# Editing an antibody Fv against 5-carboxymethyl-2-hydroxymuconate delta-isomerase

The target is 5-carboxymethyl-2-hydroxymuconate delta-isomerase from Pseudomonadota: MPHFITECTDNIRQQAQLPALFAQVSLLLAGSGLFPLGGIRSRAHWIDTWQMADGRHEYAFVHMTLKIGHGRTPDQLQPVMNDLFALIKTHFAPLMAERYLALSLAVEELPEVLNFKQNNVHALFRKD

The starting Fv, numbered sequentially along each chain: VH: QVQLQQSGPRLVRPSQTLSLTCAISGDSITSSGVYWSWIRQSPSRGLEWLGRTLVAEFWRNEYAVSVKSRITVNPDTSRNQFTLQLNSVTPEDTALYYCARMSFRFSEYGRVYWGQGTLVTVSS VL: QSALTQPASVSGSPGQSITISCTGTSSDIGYYNLVTWYQQHPDKAPKVLLYYVSSRASGVSSRFSGSKSGNTASLTISGLQAEDQADYHCSSYASVTELVFGGGTKLTVL

Structure prediction before any mutation:
Amino acid sequence: MPHFITECTDNIRQQAQLPALFAQVSLLLAGSGLFPLGGIRSRAHWIDTWQMADGRHEYAFVHMTLKIGHGRTPDQLQPVMNDLFALIKTHFAPLMAERYLALSLAVEELPEVLNFKQNNVHALFRKD
Amino acid sequence: QVQLQQSGPRLVRPSQTLSLTCAISGDSITSSGVYWSWIRQSPSRGLEWLGRTLVAEFWRNEYAVSVKSRITVNPDTSRNQFTLQLNSVTPEDTALYYCARMSFRFSEYGRVYWGQGTLVTVSS
Amino acid sequence: QSALTQPASVSGSPGQSITISCTGTSSDIGYYNLVTWYQQHPDKAPKVLLYYVSSRASGVSSRFSGSKSGNTASLTISGLQAEDQADYHCSSYASVTELVFGGGTKLTVL
Repeated sequence: MPHFITECTDNIRQQAQLPALFAQVSLLLAGSGLFPLGGIRSRAHWIDTWQMADGRHEYAFVHMTLKIGHGRTPDQLQPVMNDLFALIKTHFAPLMAERYLALSLAVEELPEVLNFKQNNVHALFRKD
Repeated sequence: QVQLQQSGPRLVRPSQTLSLTCAISGDSITSSGVYWSWIRQSPSRGLEWLGRTLVAEFWRNEYAVSVKSRITVNPDTSRNQFTLQLNSVTPEDTALYYCARMSFRFSEYGRVYWGQGTLVTVSS
Repeated sequence: QSALTQPASVSGSPGQSITISCTGTSSDIGYYNLVTWYQQHPDKAPKVLLYYVSSRASGVSSRFSGSKSGNTASLTISGLQAEDQADYHCSSYASVTELVFGGGTKLTVL
């Protein structure tokens, strides 16, 4: 069920290489064993209107949100989320060296109740 | 220290099943974010990833397309080991077989632990 | 099948720099940033040199560096030493569930 959501200033659209990041995020989350592969979904929202800091430089940002289902403990999540942000920093390191860039990741748990799902992709990764 | 100890026959006849075992010490087969893998090496094809198992709540066994119809990787949590079964072998399956611990923890990507290798010959 | 292409052999003299290429497709090396380079001496298991294209494994000399452009990853060894004589392998993911290797490159130090 994980949703990896990026809000990215569109002045880095070509340099952000988000499809490659999304593939890496899928590998990392699935490889943790805490999330089903068929539930992992990533997407980008490009922002064409923004203001950052004092507005005096060509700033960029990528704000990332990972929405997950309930039932995992902080002890299970913290190592995986630390790894996720390490992966994110590694992915953006070349761009960070060339320009002003802010990165942030927030992890949000979806509610246990009033949370409805139907996903037939899961069957592709189950062994019966 | 993590150690992987391989065992199994070194000679297998064509059409039979190749079975190898990898025993784990210094770690648990259920360690979070760890794939337990089989890789083989031959002069003609180099290194070839065969398959892996992830022992977790969302358990997965994943196999290379080239062997998917003939391969099974079975974890045994009570013995802290995992096995390779490769059915219907031919002389082209002659290779040096390795088991490997490959973590998906980002901090551990640079550390892969290998078994000692088992040279398996498929011949009449 | 997606196989990664490496030169069968390369050679260099001590002190020179050499580069080993690993060419795939837009669906493996061109798509993922999980390129791993391994060094393998005779009768030994491979060991990781670089992961995630360019990150050095613990204890690996800064003489080893990695890069990627399009569908080709490169391992560069500067200041070549006799101990660098070995086989070198690259790997990449071809899908979220499938890992593939190159054919390997034998490096000879002259």

All structures and binding effects described here are computed predictions, and none has been measured.

## CDR-H1 and the surface around target Ser32

The first variant pairs VH S32G with VH E57A and is predicted to be tolerated, leaving the starting design as the baseline. Glycine gives up the hydrogen bond from VH Ser32 to the backbone of target Ser32, and VL Tyr52 leaves target Leu87. VH position 57 only grazes target Gly33 with either side chain. The serine's bond seems to be worth little, perhaps because water can replace it.

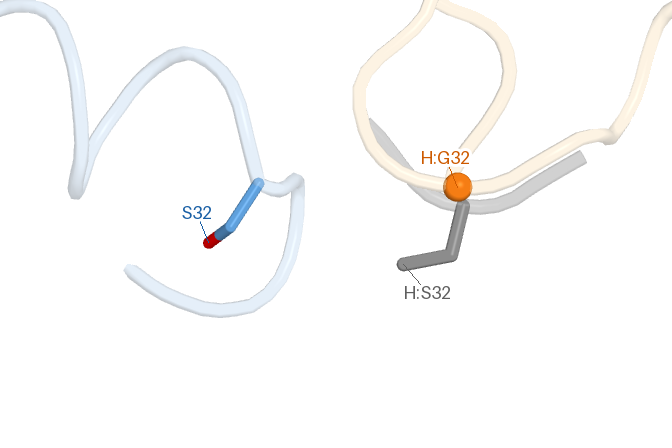
VH S32G beside target Ser32, with the old side chain in gray, the new in orange and the target in blue. Dashes in these pictures mark polar contacts in a single prediction; the text follows the consensus of the predictions, so the two can differ.

With VH G33F and VL Y32F, computed binding goes up, and both edits enter the baseline. VH Gly33 hardly reached the target, whereas the new ring lies against target Ser32, Pro79 and Val80. VL Phe32 keeps the tyrosine's contacts with target Ala23 and Leu27. Nearby, VL Tyr31 gains a hydrogen bond to the backbone of target Pro19, and the VL Asn33 backbone bonds to target Gln24, which VL Tyr52 releases. Burial of the nonpolar proline and valine is a plausible source of the gain, though neither edit is tested alone.

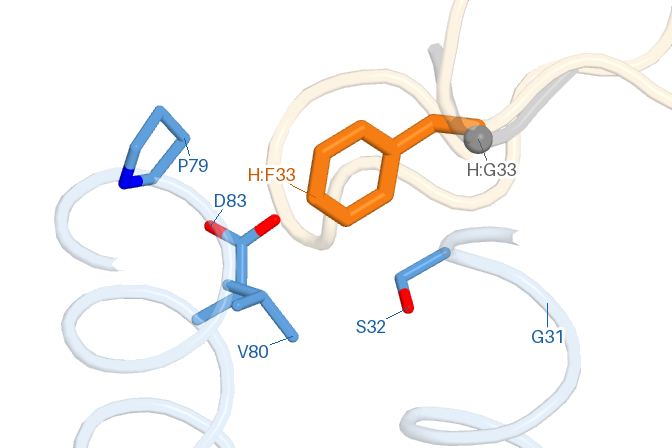
VH G33F among target Gly31, Ser32, Pro79, Val80 and Asp83.

## Target Asp83 and the Gly33–Pro36 loop

VH R105S is predicted to be damaging. Arginine packs against target Asp83 and forms a salt bridge with it, while serine offers a hydrogen bond alone. VL Tyr31 also loses its bond to target Pro19. In this setting, nothing appears to compensate for the lost charge pair.

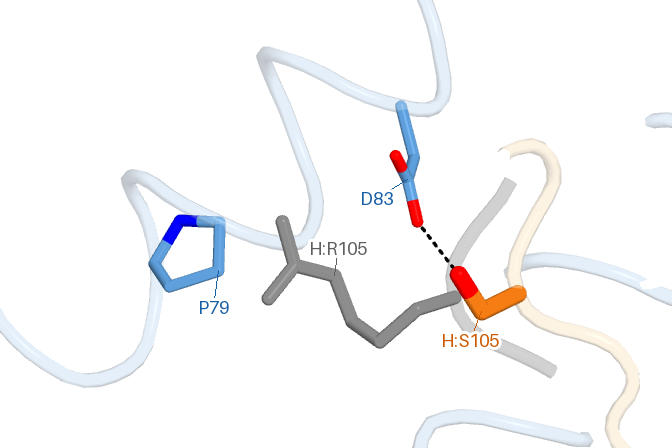
VH R105S beside target Pro79 and Asp83.

Combining VH F58Y with VH R105S is expected to reduce affinity. Tyrosine preserves the main-chain hydrogen bond with target Gly33 and the packing along target Leu34, Phe35 and Pro36. The salt bridge to target Asp83 again gives way to a hydrogen bond, which is the likelier cost.

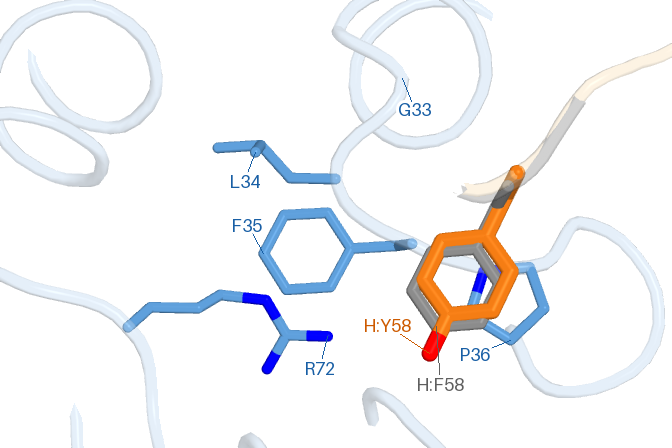
VH F58Y with target Gly33, Leu34, Phe35, Pro36 and Arg72.

## The target's Gln24–Gly31 helix and the adjoining loop

For VH F104L with VL Y93I, the predicted effect is negative. VH Leu104 retains target Leu27 and adds Gly31, but VL Ile93 loses the tyrosine's hold on Leu27. VH Tyr35 and Leu54 come off target Gly31, and VH Phe33 off target Pro79. New VL contacts with target Gln24, Thr90 and His91 apparently do not repay these losses.

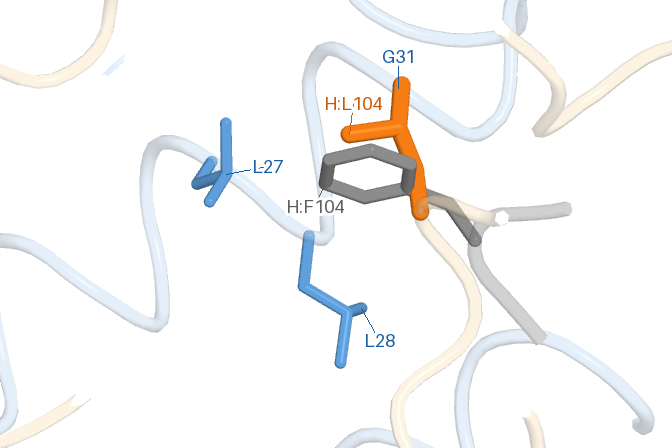
VH F104L against target Leu27, Leu28 and Gly31.

VH Y35T and VH F58I together send computed binding sharply down. Threonine loses the tyrosine's contact with target Gly31. Isoleucine abandons the target's Gly33–Pro36 loop, main-chain bond included, and rests on target Arg126 instead. Neighbouring VH Leu54 and Arg60 lose packing too. Short, beta-branched side chains probably cannot fill the space these rings occupied, although the two effects cannot be separated.

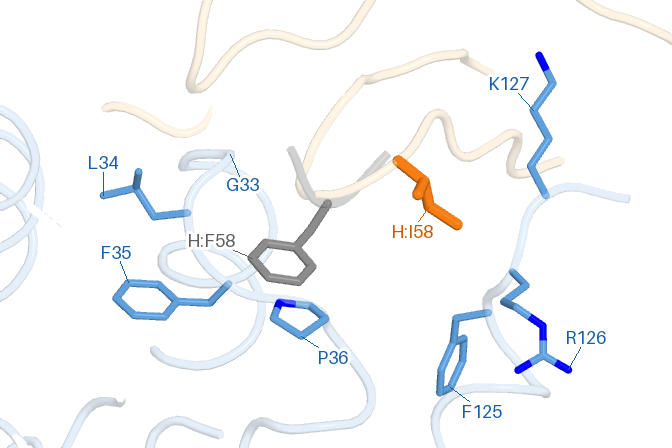
VH F58I with target Gly33 to Pro36 and Phe125 to Lys127.

The variant carrying VH E57Y and VL N33P leaves computed binding about level and is not kept. Even as tyrosine, VH position 57 only brushes target Gly33. Proline, which has no backbone NH, exchanges the hydrogen bond to target Gln24 for packing, while VL Leu34 loses contact with that glutamine. The trade looks roughly even.

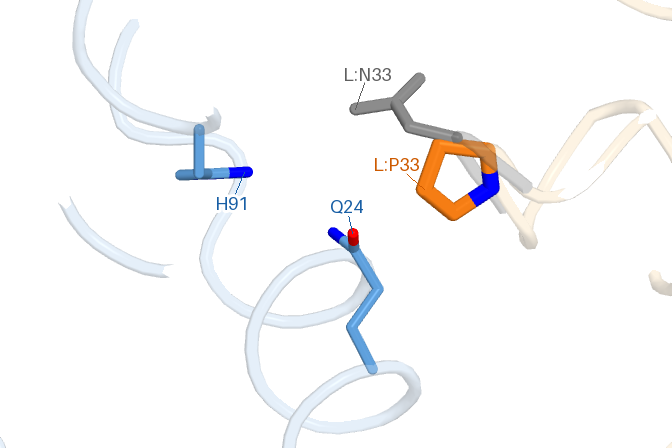
VL N33P near target Gln24 and His91.

VH F58P with VH R60G is predicted to be severely damaging. The complex cannot be modelled reliably, so the new contacts are unknown. In the baseline, VH Phe58 holds the target's Gly33–Pro36 loop, and VH Arg60 bonds to the backbone of target Ala30 while lying against Ala30 and Leu37. Removing both large side chains, and altering backbone flexibility, may undo the grip of CDR-H2.

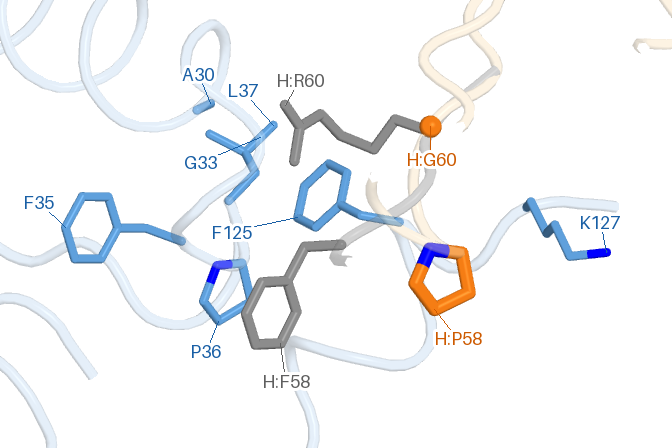
VH F58P and R60G laid onto the baseline's pose, with target Ala30, Gly33, Phe35, Pro36 and Leu37.

On its own, VH F58Y is predicted to be tolerated, and the baseline stands. The ring keeps its loop contacts and adds packing on target Gly33, while VL Leu34 slips from target Gln24. The hydroxyl seems immaterial, which supports blaming VH R105S in the earlier pairing.

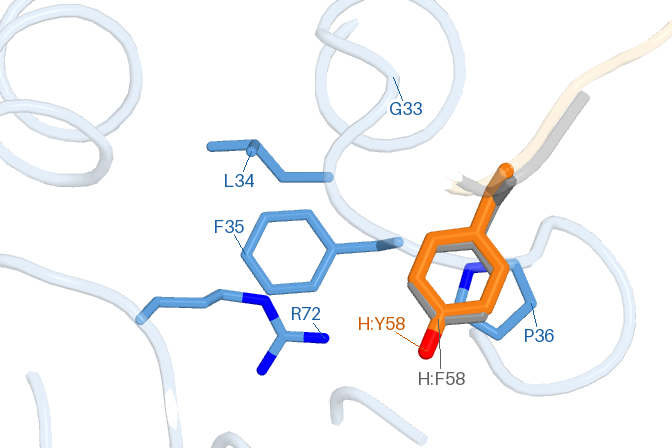
VH F58Y alongside target Gly33 to Pro36 and Arg72.

## CDR-L3, CDR-H3 and their neighbours

With VL Y93L, computed binding goes down. Leucine still touches target Leu27, while VL Tyr52 gains target Thr90 and VL Leu34 loses target Gln24. These contacts do not clearly explain the drop, but both aliphatic replacements fit a preference for a broad ring here.

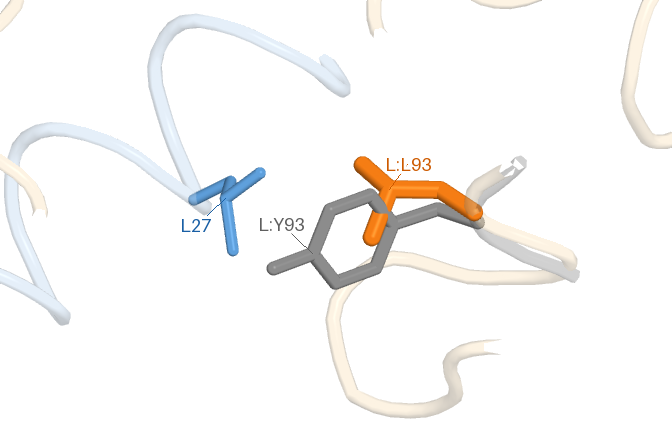
VL Y93L next to target Leu27.

VH W59Q together with VH R105S has a negative predicted effect. Glutamine scarcely reaches target Lys127, against which the tryptophan lay, and this time serine makes only glancing contact with target Asp83. VH Arg60 also loses its bond to target Ala30. Since VH R105S is unfavorable alone on this baseline, the tryptophan's contribution remains uncertain.

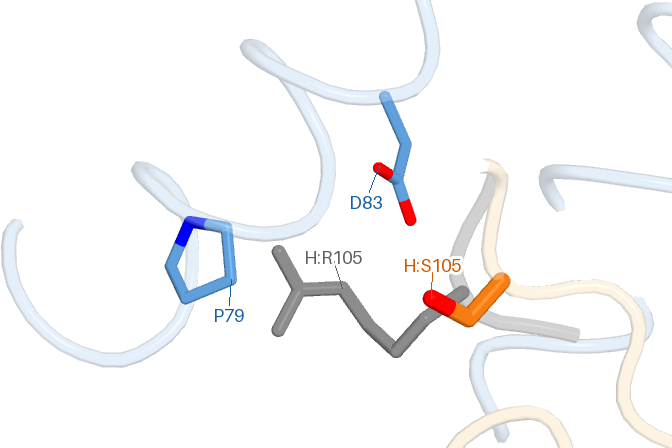
VH R105S with target Pro79 and Asp83.

The single edit VH F104S is expected to enhance affinity and joins the baseline. Phenylalanine leaned on target Leu27, whereas serine sits against target Gly31 and hydrogen bonds to its backbone. Glycine leaves the main chain accessible, so a small polar partner probably suits this spot, especially as VL side chains already cover target Leu27.

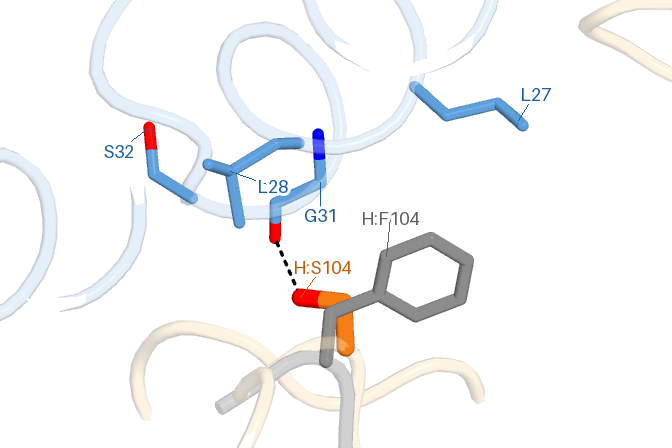
VH F104S beside target Leu27, Leu28, Gly31 and Ser32.

When VH L54M accompanies VH R60F, computed binding falls steeply. Methionine keeps the leucine's contact with target Gly31. Phenylalanine, however, loses the arginine's packing and its bond to the target Ala30 backbone, merely skimming target Ala30, Phe125 and Lys127. VH Arg105 also leaves target Pro79. Loss of the long hydrogen-bond donor is the more evident explanation, though methionine may contribute.

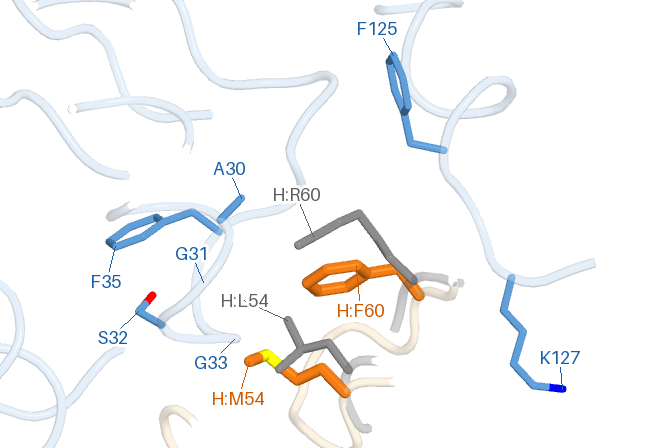
VH R60F and L54M with target Ala30 to Gly33, Phe35, Phe125 and Lys127.

For VH R105S with VL L34V, the predicted effect is positive, and both edits are carried forward. Valine retains target Gln24 and adds Leu27. VH Ser105 again replaces the salt bridge with a hydrogen bond, but now VH Ser107 also bonds to target Asp83, through backbone and side chain. Some packing goes: VH Phe106 on target Asp83, VL Tyr31 on target Pro19 and VL Tyr52 on target Leu87. The valine may outweigh the serine's cost, or VH Ser104 may let CDR-H3 settle differently around the aspartate. No variant distinguishes these readings.

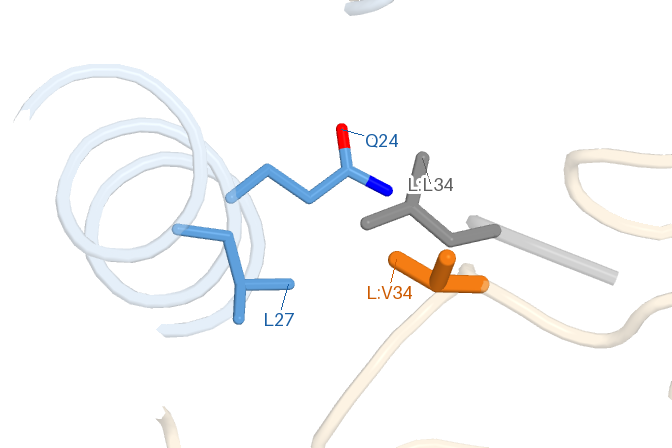
VL L34V against target Gln24 and Leu27.

VH Y35S combined with VH S104Y is expected to reduce affinity greatly. VH Ser35 makes no lasting contact, and VH Tyr104 touches target Gly31 without the serine's hydrogen bond. VH Phe33 gains a main-chain bond to that glycine but leaves target Pro79, while VH Leu54 loses its packing and VH Phe58 its bond to target Gly33. Large and small side chains apparently cannot swap places here.

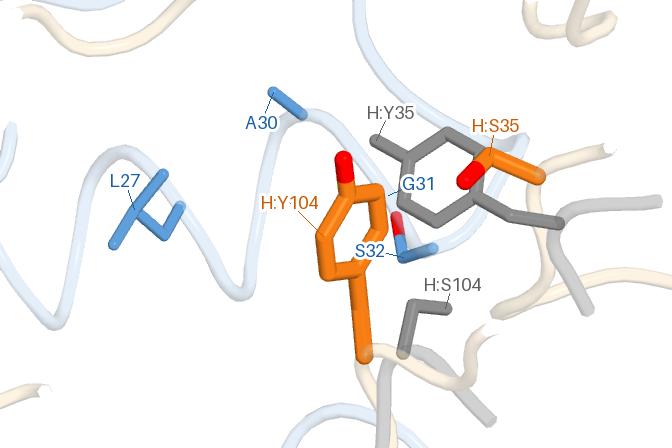
VH S104Y and Y35S around target Leu27, Ala30, Gly31 and Ser32.

## The whole interface

The best design carries VH G33F, F104S and R105S with VL Y32F and L34V. Its interface is modelled confidently, and its predicted binding is far better than that of the start.

Its sequence is: VH: QVQLQQSGPRLVRPSQTLSLTCAISGDSITSSFVYWSWIRQSPSRGLEWLGRTLVAEFWRNEYAVSVKSRITVNPDTSRNQFTLQLNSVTPEDTALYYCARMSSSFSEYGRVYWGQGTLVTVSS VL: QSALTQPASVSGSPGQSITISCTGTSSDIGYFNVVTWYQQHPDKAPKVLLYYVSSRASGVSSRFSGSKSGNTASLTISGLQAEDQADYHCSSYASVTELVFGGGTKLTVL

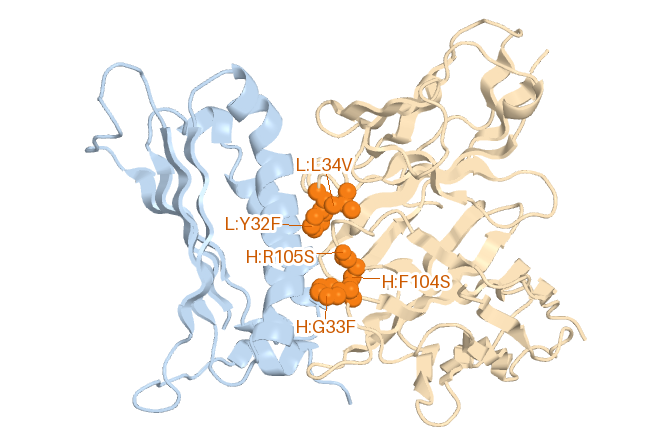
The final complex, with the target in pale blue, the binder in pale orange and side chains that differ from the start as orange spheres.

The predictions favor a binder that reaches the target's exposed backbone from Ala30 to Gly33 and covers the nonpolar surface around it. That means a small hydrogen-bonding serine at VH 104, a long arginine at VH 60, and phenylalanine or tyrosine at VH 58 along the loop. They also favor rings at VH 35, over target Gly31, and at VH 33, over target Pro79 and Val80. Target Leu27 is best served by VL Phe32, Val34 and Tyr93. Beside VH Phe106, which covers target Ala86, Leu87 and Thr90, target Asp83 takes a polar partner: VH Arg105, or VH Ser105 and Ser107 in the final background.

The predictions argue against aliphatic replacements at VL 93, bulk at VH 104 and removing the salt bridge without compensation. The largest losses come with removing the ring at VH 35 or 58 or the arginine at VH 60, although that evidence rests entirely on paired edits.